# A nanobody against a type 11 methyltransferase domain

An arginine on a helix was the most distinctive residue of this site on a methyltransferase type 11 domain-containing protein from Alphaproteobacteria. The binder, a nanobody of 117 residues, covered that helix and the adjoining strand. All structures and binding outcomes described here were predicted by computation, and none was measured.

Target sequence: MSGTVDDKYYQVIKPAGFAERLLIAAREKIYADFLAQMQPSHDSRIADIGISDVVTDGANVLERNYPHLANVTACGIGSAENFQRAFPAVHYRQIEPNAPLPFADNTFDIATANAVLEHVGSTVNQINFVRELARIARRVFISVPHRYFPVEHHTAIPLLHYNDRSFSAACALLGKSSWSDEANLILMTRAKLARLAAEAAPDIDAKIGTTGLNLGPFSSNLYLALKKRI

Starting nanobody: QVQLQESGGGLVQAGGSLRLSCAASGSTFSIVDMGWYRQAPGKQRELVAVISGGDTEYADSVKGRFTISRDNAKNTVYLQMDSLRPEDTAVYYCNAVTLGEYVREYWGQGTQVTVSS

In silico complex, binder last:
Amino acid sequence: MSGTVDDKYYQVIKPAGFAERLLIAAREKIYADFLAQMQPSHDSRIADIGISDVVTDGANVLERNYPHLANVTACGIGSAENFQRAFPAVHYRQIEPNAPLPFADNTFDIATANAVLEHVGSTVNQINFVRELARIARRVFISVPHRYFPVEHHTAIPLLHYNDRSFSAACALLGKSSWSDEANLILMTRAKLARLAAEAAPDIDAKIGTTGLNLGPFSSNLYLALKKRI
Amino acid sequence: QVQLQESGGGLVQAGGSLRLSCAASGSTFSIVDMGWYRQAPGKQRELVAVISGGDTEYADSVKGRFTISRDNAKNTVYLQMDSLRPEDTAVYYCNAVTLGEYVREYWGQGTQVTVSS
Repeated sequence: MSGTVDDKYYQVIKPAGFAERLLIAAREKIYADFLAQMQPSHDSRIADIGISDVVTDGANVLERNYPHLANVTACGIGSAENFQRAFPAVHYRQIEPNAPLPFADNTFDIATANAVLEHVGSTVNQINFVRELARIARRVFISVPHRYFPVEHHTAIPLLHYNDRSFSAACALLGKSSWSDEANLILMTRAKLARLAAEAAPDIDAKIGTTGLNLGPFSSNLYLALKKRI
Repeated sequence: QVQLQESGGGLVQAGGSLRLSCAASGSTFSIVDMGWYRQAPGKQRELVAVISGGDTEYADSVKGRFTISRDNAKNTVYLQMDSLRPEDTAVYYCNAVTLGEYVREYWGQGTQVTVSS
């Protein structure tokens, strides 16, 4: 009697593509940094602002990884039928873009938003978005793509997005001019996040860090963590 | 840890120009941006301009009339204000944001700008 398996019946599954593996690794790091900064307990009430109804895109970092989904309230601008089907334990609340969130002050222990802040249309909307997250929760974790990462996540334009003029020129040359529009995408830097935090939450401890994938001195993502004192 | 010293305010007639200066001292290596805010009587303080590295941003109300610049050797930021209007009358505050473990914000004492009609 032999437990060996004939090699012709063994199928080696090819690994995902290089870009897909990088994206997965980046999101795993974002979740790890969320845990380190927010330190949720099993009772923590968490708001996730700006979920994706394209569940297979992996953008719902919290819901894919967090074990206590019954304590999660997810918010999005649509009906989110696919999201609700995939995560039936999560409470879903439809919201209006760039409007006050439909929650009282400090309703949540933690509010998080991943890859939302860069899409809210203007710097004023970014300030209001951060201010609203800080209003509804005691701790806030926001992640965004990093402007200085060699490959910009939304446009895939390498190394040219280090300033707005070169980024806009590259977008125009590649026929992607709509991606440089401020209403669609606002590239984020450490200085810009720091300014947003100072404007939106001047009385709250704000920490900025790198997350996601590192390529030498560059990070693919940044985070902003806000922590109210008592 | 960061001290900001403003200068250059005063009275000017509409259509005129004025240049504000703000010198930073102390732990200036941690500054990630500097900027100017203004506050007119009875109004909220509003952002005027910021400079971060080589990047600049302006409030819509001052675009094309105001220019922010920085002299790194002097740790000084400037606001060149051209084509001044009576609605530009305000106290102008220099601001710096530092990034250590936490974001910190520092303010100058403010300098009065008065634009007569």

Residues were numbered sequentially along each chain, without an antibody numbering scheme. In the starting model the arginine, target Arg195, formed a salt bridge with binder Asp33 in CDR1 and lay against Val50 in CDR2. CDR3 reached from the helix to the strand, where binder Val103 made a backbone hydrogen bond with target Ala206.

## CDR1 and CDR2 on the helix

The first edit, p.Asp33Asn, was predicted to make the nanobody bind better, and this mutant became the running best. Asp33 had packed and paired with target Arg195, whereas Asn33 hydrogen-bonded to the backbone of target Ala191. An amide can donate a hydrogen bond that a charged carboxylate cannot, which may have outweighed the lost salt bridge for a side chain of this length.

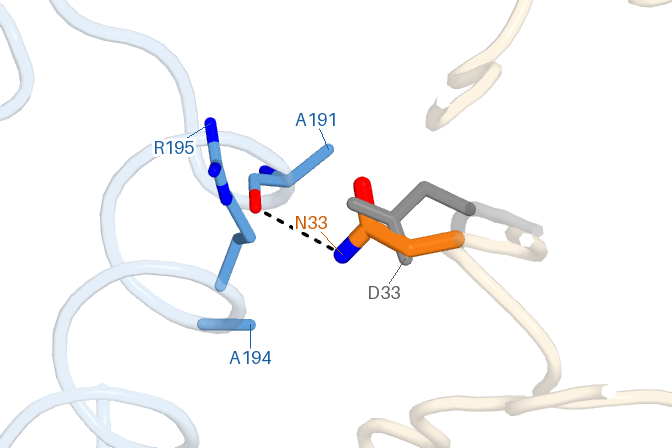
The p.Asp33Asn edit, with the old side chain in gray, the new one in orange, and target Ala191, Ala194 and Arg195 in blue. Here and below, any dashes link polar atoms that lie close in one sampled model; the discussion ignores those that don't recur across predictions.

The expectation for p.Val50Gln was weaker binding, and it was not kept. Gln50 rested on target Arg195 as valine had, but binder Asn33 traded its hydrogen bond to Ala191 for contact with that arginine, and framework Tyr37 stopped packing on target Glu199. The longer, polar side chain apparently disturbed its neighbours.

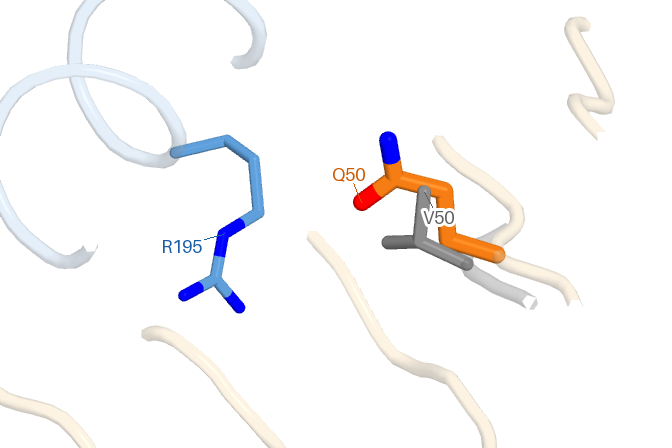
The p.Val50Gln edit beside target Arg195.

With p.Glu57Ser, binding was expected to fall far below that of the running best, so glutamate stayed. In CDR2, Glu57 had touched target Thr123 and formed salt bridges with Lys192 and Arg195, while serine made no lasting contact. Binder Asn33, Tyr37 and Asn95 gained hydrogen bonds to Arg195, but these neutral partners seemed a poor substitute for the carboxylate.

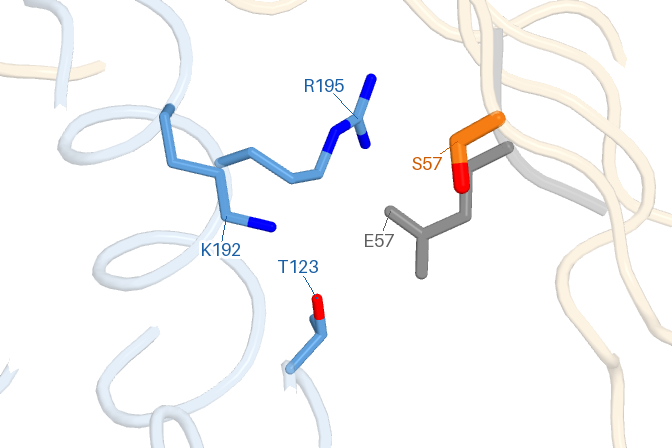
The p.Glu57Ser edit with target Thr123, Lys192 and Arg195.

## The flanks of the helix

The CDR3 edit p.Leu99Tyr was predicted to make the nanobody bind far worse and was discarded. Leu99 had lain against target Arg190 on the helix and Ile208 on the strand. The mutant could not be placed reliably on the target, so its contacts were unknown; a larger, rigid ring may not have fitted where leucine did.

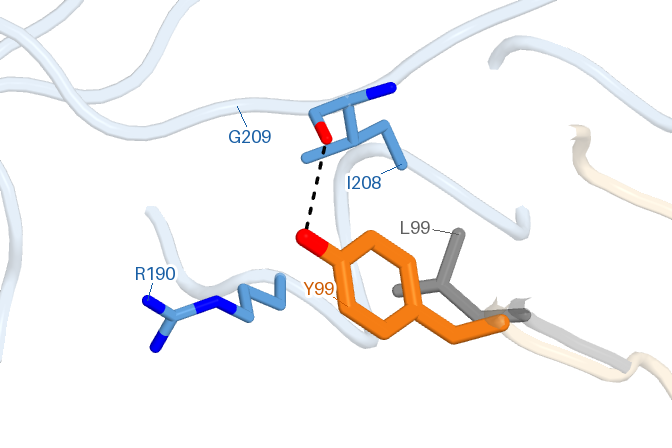
The p.Leu99Tyr edit with target Arg190, Ile208 and Gly209.

In CDR2, p.Glu57Val greatly weakened modelled binding and was also dropped. No dependable arrangement of the complex emerged. Valine, short and nonpolar, could not reproduce the salt bridges to target Lys192 and Arg195, which was a plausible cause.

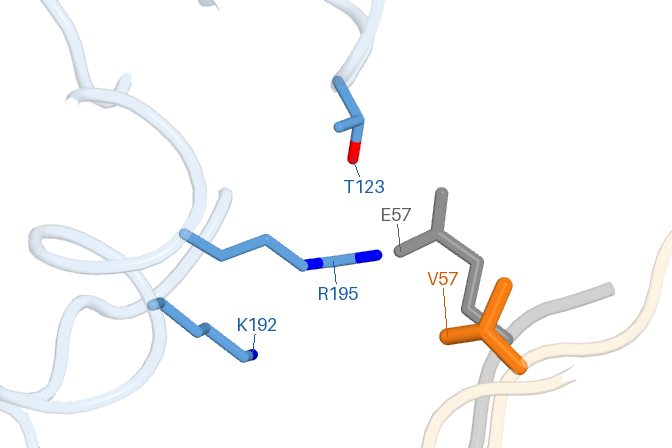
The p.Glu57Val edit with target Thr123, Lys192 and Arg195.

## CDR3 along the helix end and the strand

Once p.Glu105Arg was introduced, binding was expected to increase, and the mutant became the running best. Glu105 had only grazed target Ala198 and Pro202. Arg105 packed on Ala198 and hydrogen-bonded to its backbone. The gain may have come from supplying a donor at the end of the helix, from removing a negative charge near target Glu199, or from both.

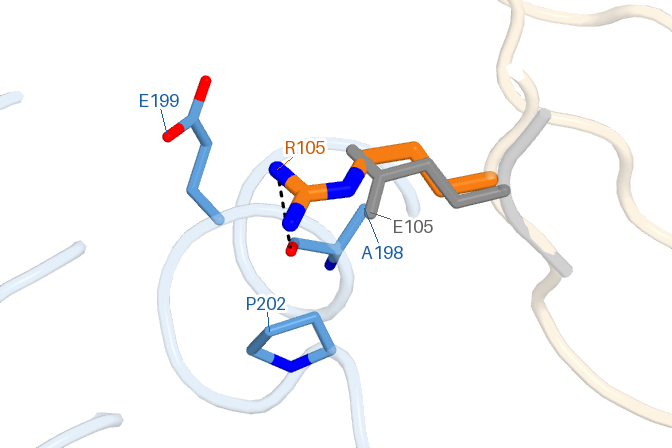
The p.Glu105Arg edit with target Ala198, Glu199 and Pro202.

The p.Tyr102Phe mutant was predicted to bind about as well as the running best, which kept its tyrosine. Either ring lay against target Asp205 and Lys207 on the strand, suggesting that the hydroxyl contributed little.

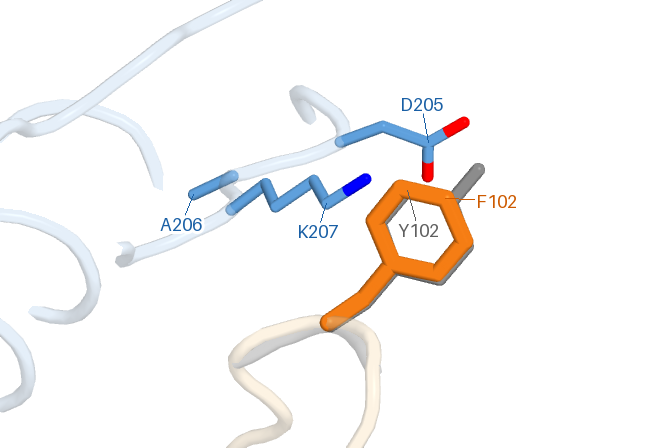
The p.Tyr102Phe edit with target Asp205, Ala206 and Lys207.

The edit p.Val97Ile left computed binding essentially unchanged, and the mutant was not carried forward. Val97 had packed on target Ala194 and Ala198, and isoleucine also reached Arg195. Meanwhile binder Arg105 lost its hydrogen bond to the Ala198 backbone, so the two changes may have offset one another.

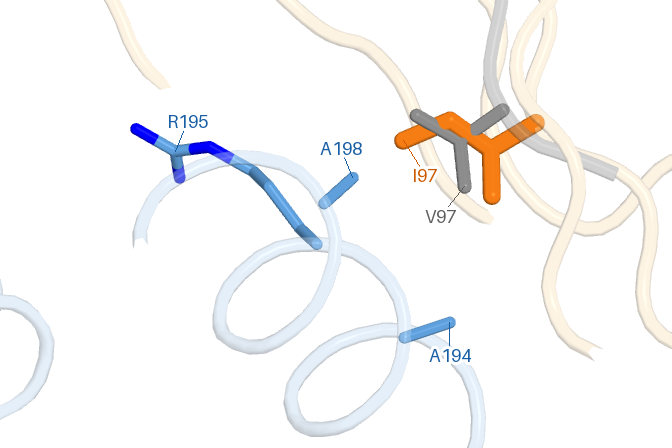
The p.Val97Ile edit with target Ala194, Arg195 and Ala198.

With p.Arg105Gln, binding was expected to stay about level with the running best, and arginine was retained. Glutamine preserved both the packing on target Ala198 and the hydrogen bond to its backbone. A positive charge therefore seemed unnecessary here, since a long neutral donor served comparably.

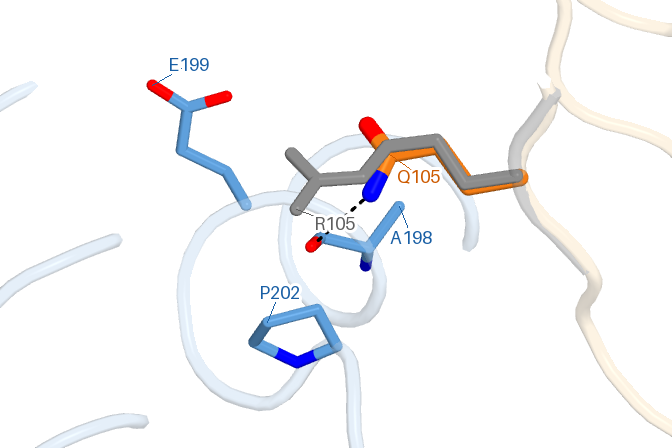
The p.Arg105Gln edit with target Ala198, Glu199 and Pro202.

## The basic face of the helix and its surroundings

The edit p.Glu57Gln was predicted to make the nanobody bind worse and was rejected. Gln57 packed on target Thr123 and hydrogen-bonded to Arg195, but the salt bridges to Lys192 and Arg195 were gone. Because glutamine is nearly the same shape as glutamate, the loss pointed to charge. The hydrogen bond may explain why it cost less than serine or valine.

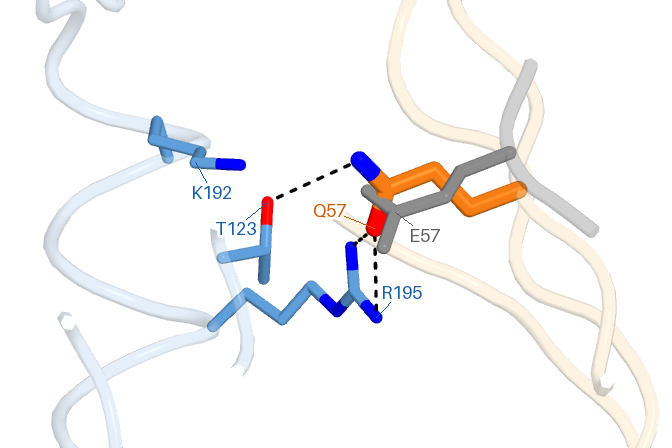
The p.Glu57Gln edit with target Thr123, Lys192 and Arg195.

Together, p.Val50Gln, p.Ser52Leu and p.Tyr102Arg greatly weakened predicted binding, and none was kept. Previously Val50 had rested on target Arg195, Ser52 in CDR2 had brushed target Ala191, and Tyr102 had covered target Asp205 and Lys207. The mutant yielded no trustworthy model of the complex. Although p.Val50Gln had been unfavourable alone, the larger loss could not be assigned to any one edit.

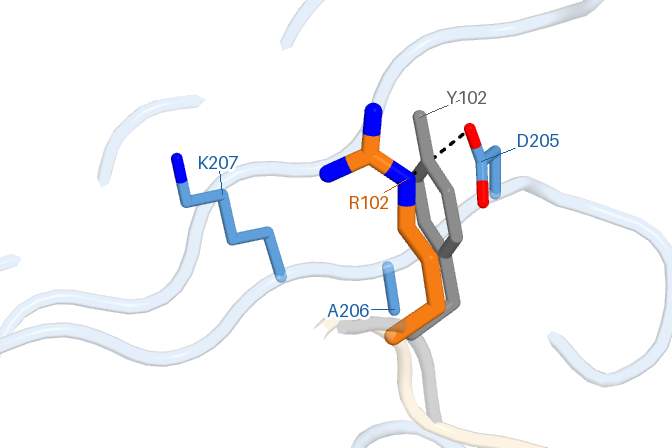
The p.Tyr102Arg edit with target Asp205, Ala206 and Lys207.

For p.Glu57Asp, expected binding remained close to that of the running best, which kept Glu57. The shorter aspartate no longer paired with target Lys192, but it packed on Arg195 and held that salt bridge. Of the two basic partners, the arginine thus appeared the more important.

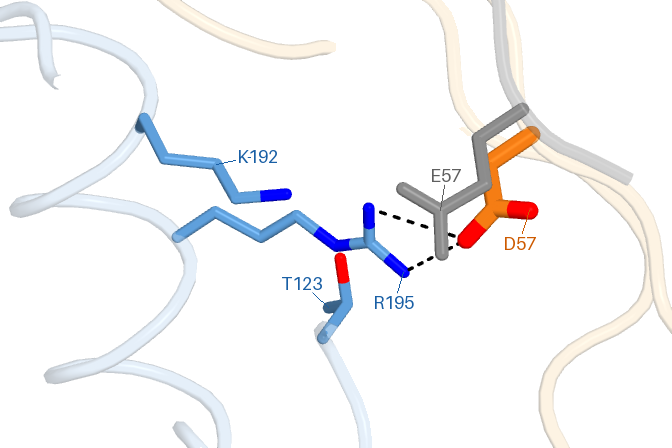
The p.Glu57Asp edit with target Thr123, Lys192 and Arg195.

The p.Glu57Met mutant was predicted to bind far worse and was set aside. Methionine lost both salt bridges and only skimmed target Thr123 and Arg195. A potentially repulsive approach between binder Arg104 and target Arg229 also disappeared, without rescuing the mutant. Length without a carboxylate was apparently insufficient at position 57.

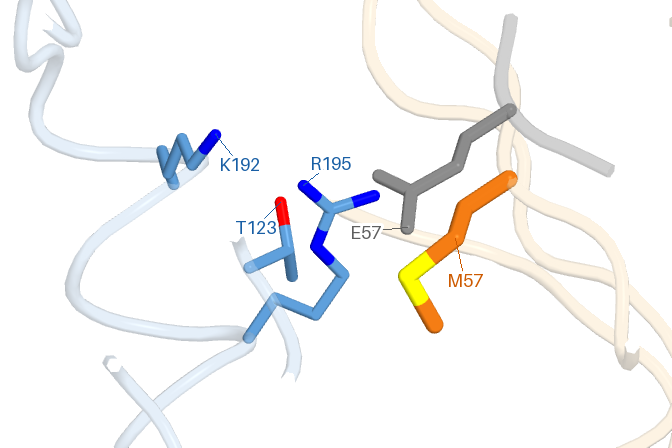
The p.Glu57Met edit with target Thr123, Lys192 and Arg195.

In combination, p.Val32Ile, p.Asn33Glu and p.Val97Ile strengthened modelled binding, and all three were carried forward. In CDR1, Ile32 kept valine's contact with target Ala191 and added Arg190. Glu33 exchanged the hydrogen bond to the Ala191 backbone for packing and a salt bridge with target Arg195. Ile97 stayed on target Ala194 and touched Arg195 instead of Ala198. Elsewhere, binder Tyr37 lost its contacts with target Glu199, and binder Arg105 lost its hydrogen bond to Ala198.

Glutamate may have reached the arginine more comfortably than the original aspartate, and the isoleucines may have filled more space. However, only p.Val97Ile had been tried alone, with little effect, so the gain belonged to the combination.

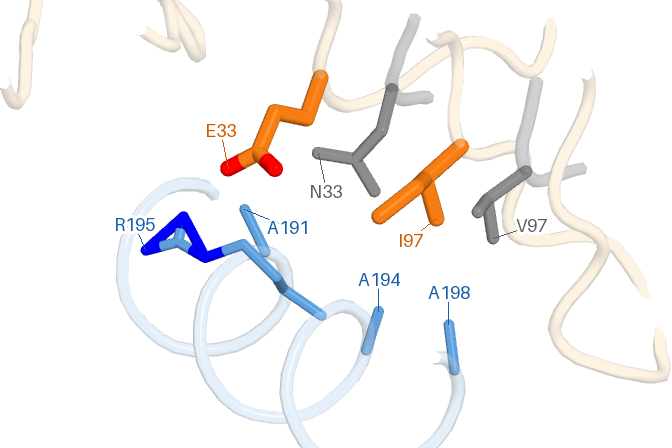
The p.Val97Ile and p.Asn33Glu edits with target Ala191, Ala194, Arg195 and Ala198.

## The interface as a whole

This last mutant was the best overall and was predicted to bind far better than the starting nanobody. It differed from the start by p.Val32Ile, p.Asp33Glu, p.Val97Ile and p.Glu105Arg, and in its model binder Arg105 formed a salt bridge with target Glu199.

Final nanobody: QVQLQESGGGLVQAGGSLRLSCAASGSTFSIIEMGWYRQAPGKQRELVAVISGGDTEYADSVKGRFTISRDNAKNTVYLQMDSLRPEDTAVYYCNAITLGEYVRRYWGQGTQVTVSS

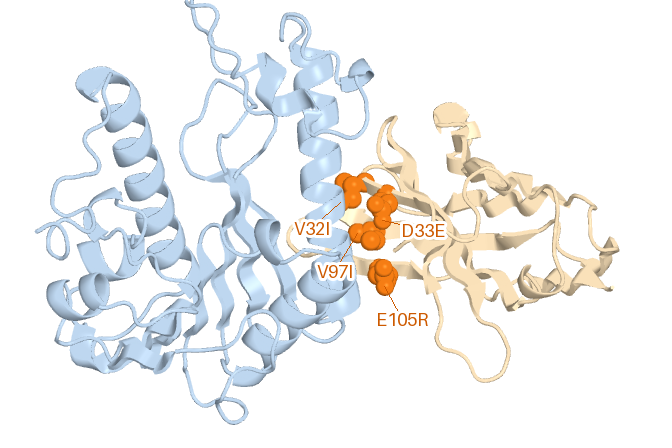
The whole final complex, with the target in pale blue, the binder in pale orange and the side chains that differ from the start as orange spheres.

Above all, the predictions favoured a binder built around target Arg195, with glutamate or aspartate at binder position 57. At position 33 they preferred asparagine to aspartate, and favoured glutamate further when it came with isoleucines at 32 and 97 packing on the helix. In CDR3 they favoured leucine at 99 between helix and strand, and a long donor, arginine or glutamine, at 105. Tyrosine and phenylalanine served alike at 102, while Glu101 and Val103 contacted the strand but were never varied.

The changes to avoid, by the same predictions, were an uncharged residue at 57, tyrosine at 99, glutamate at 105, and glutamine at 50, whether alone or with leucine at 52 and arginine at 102.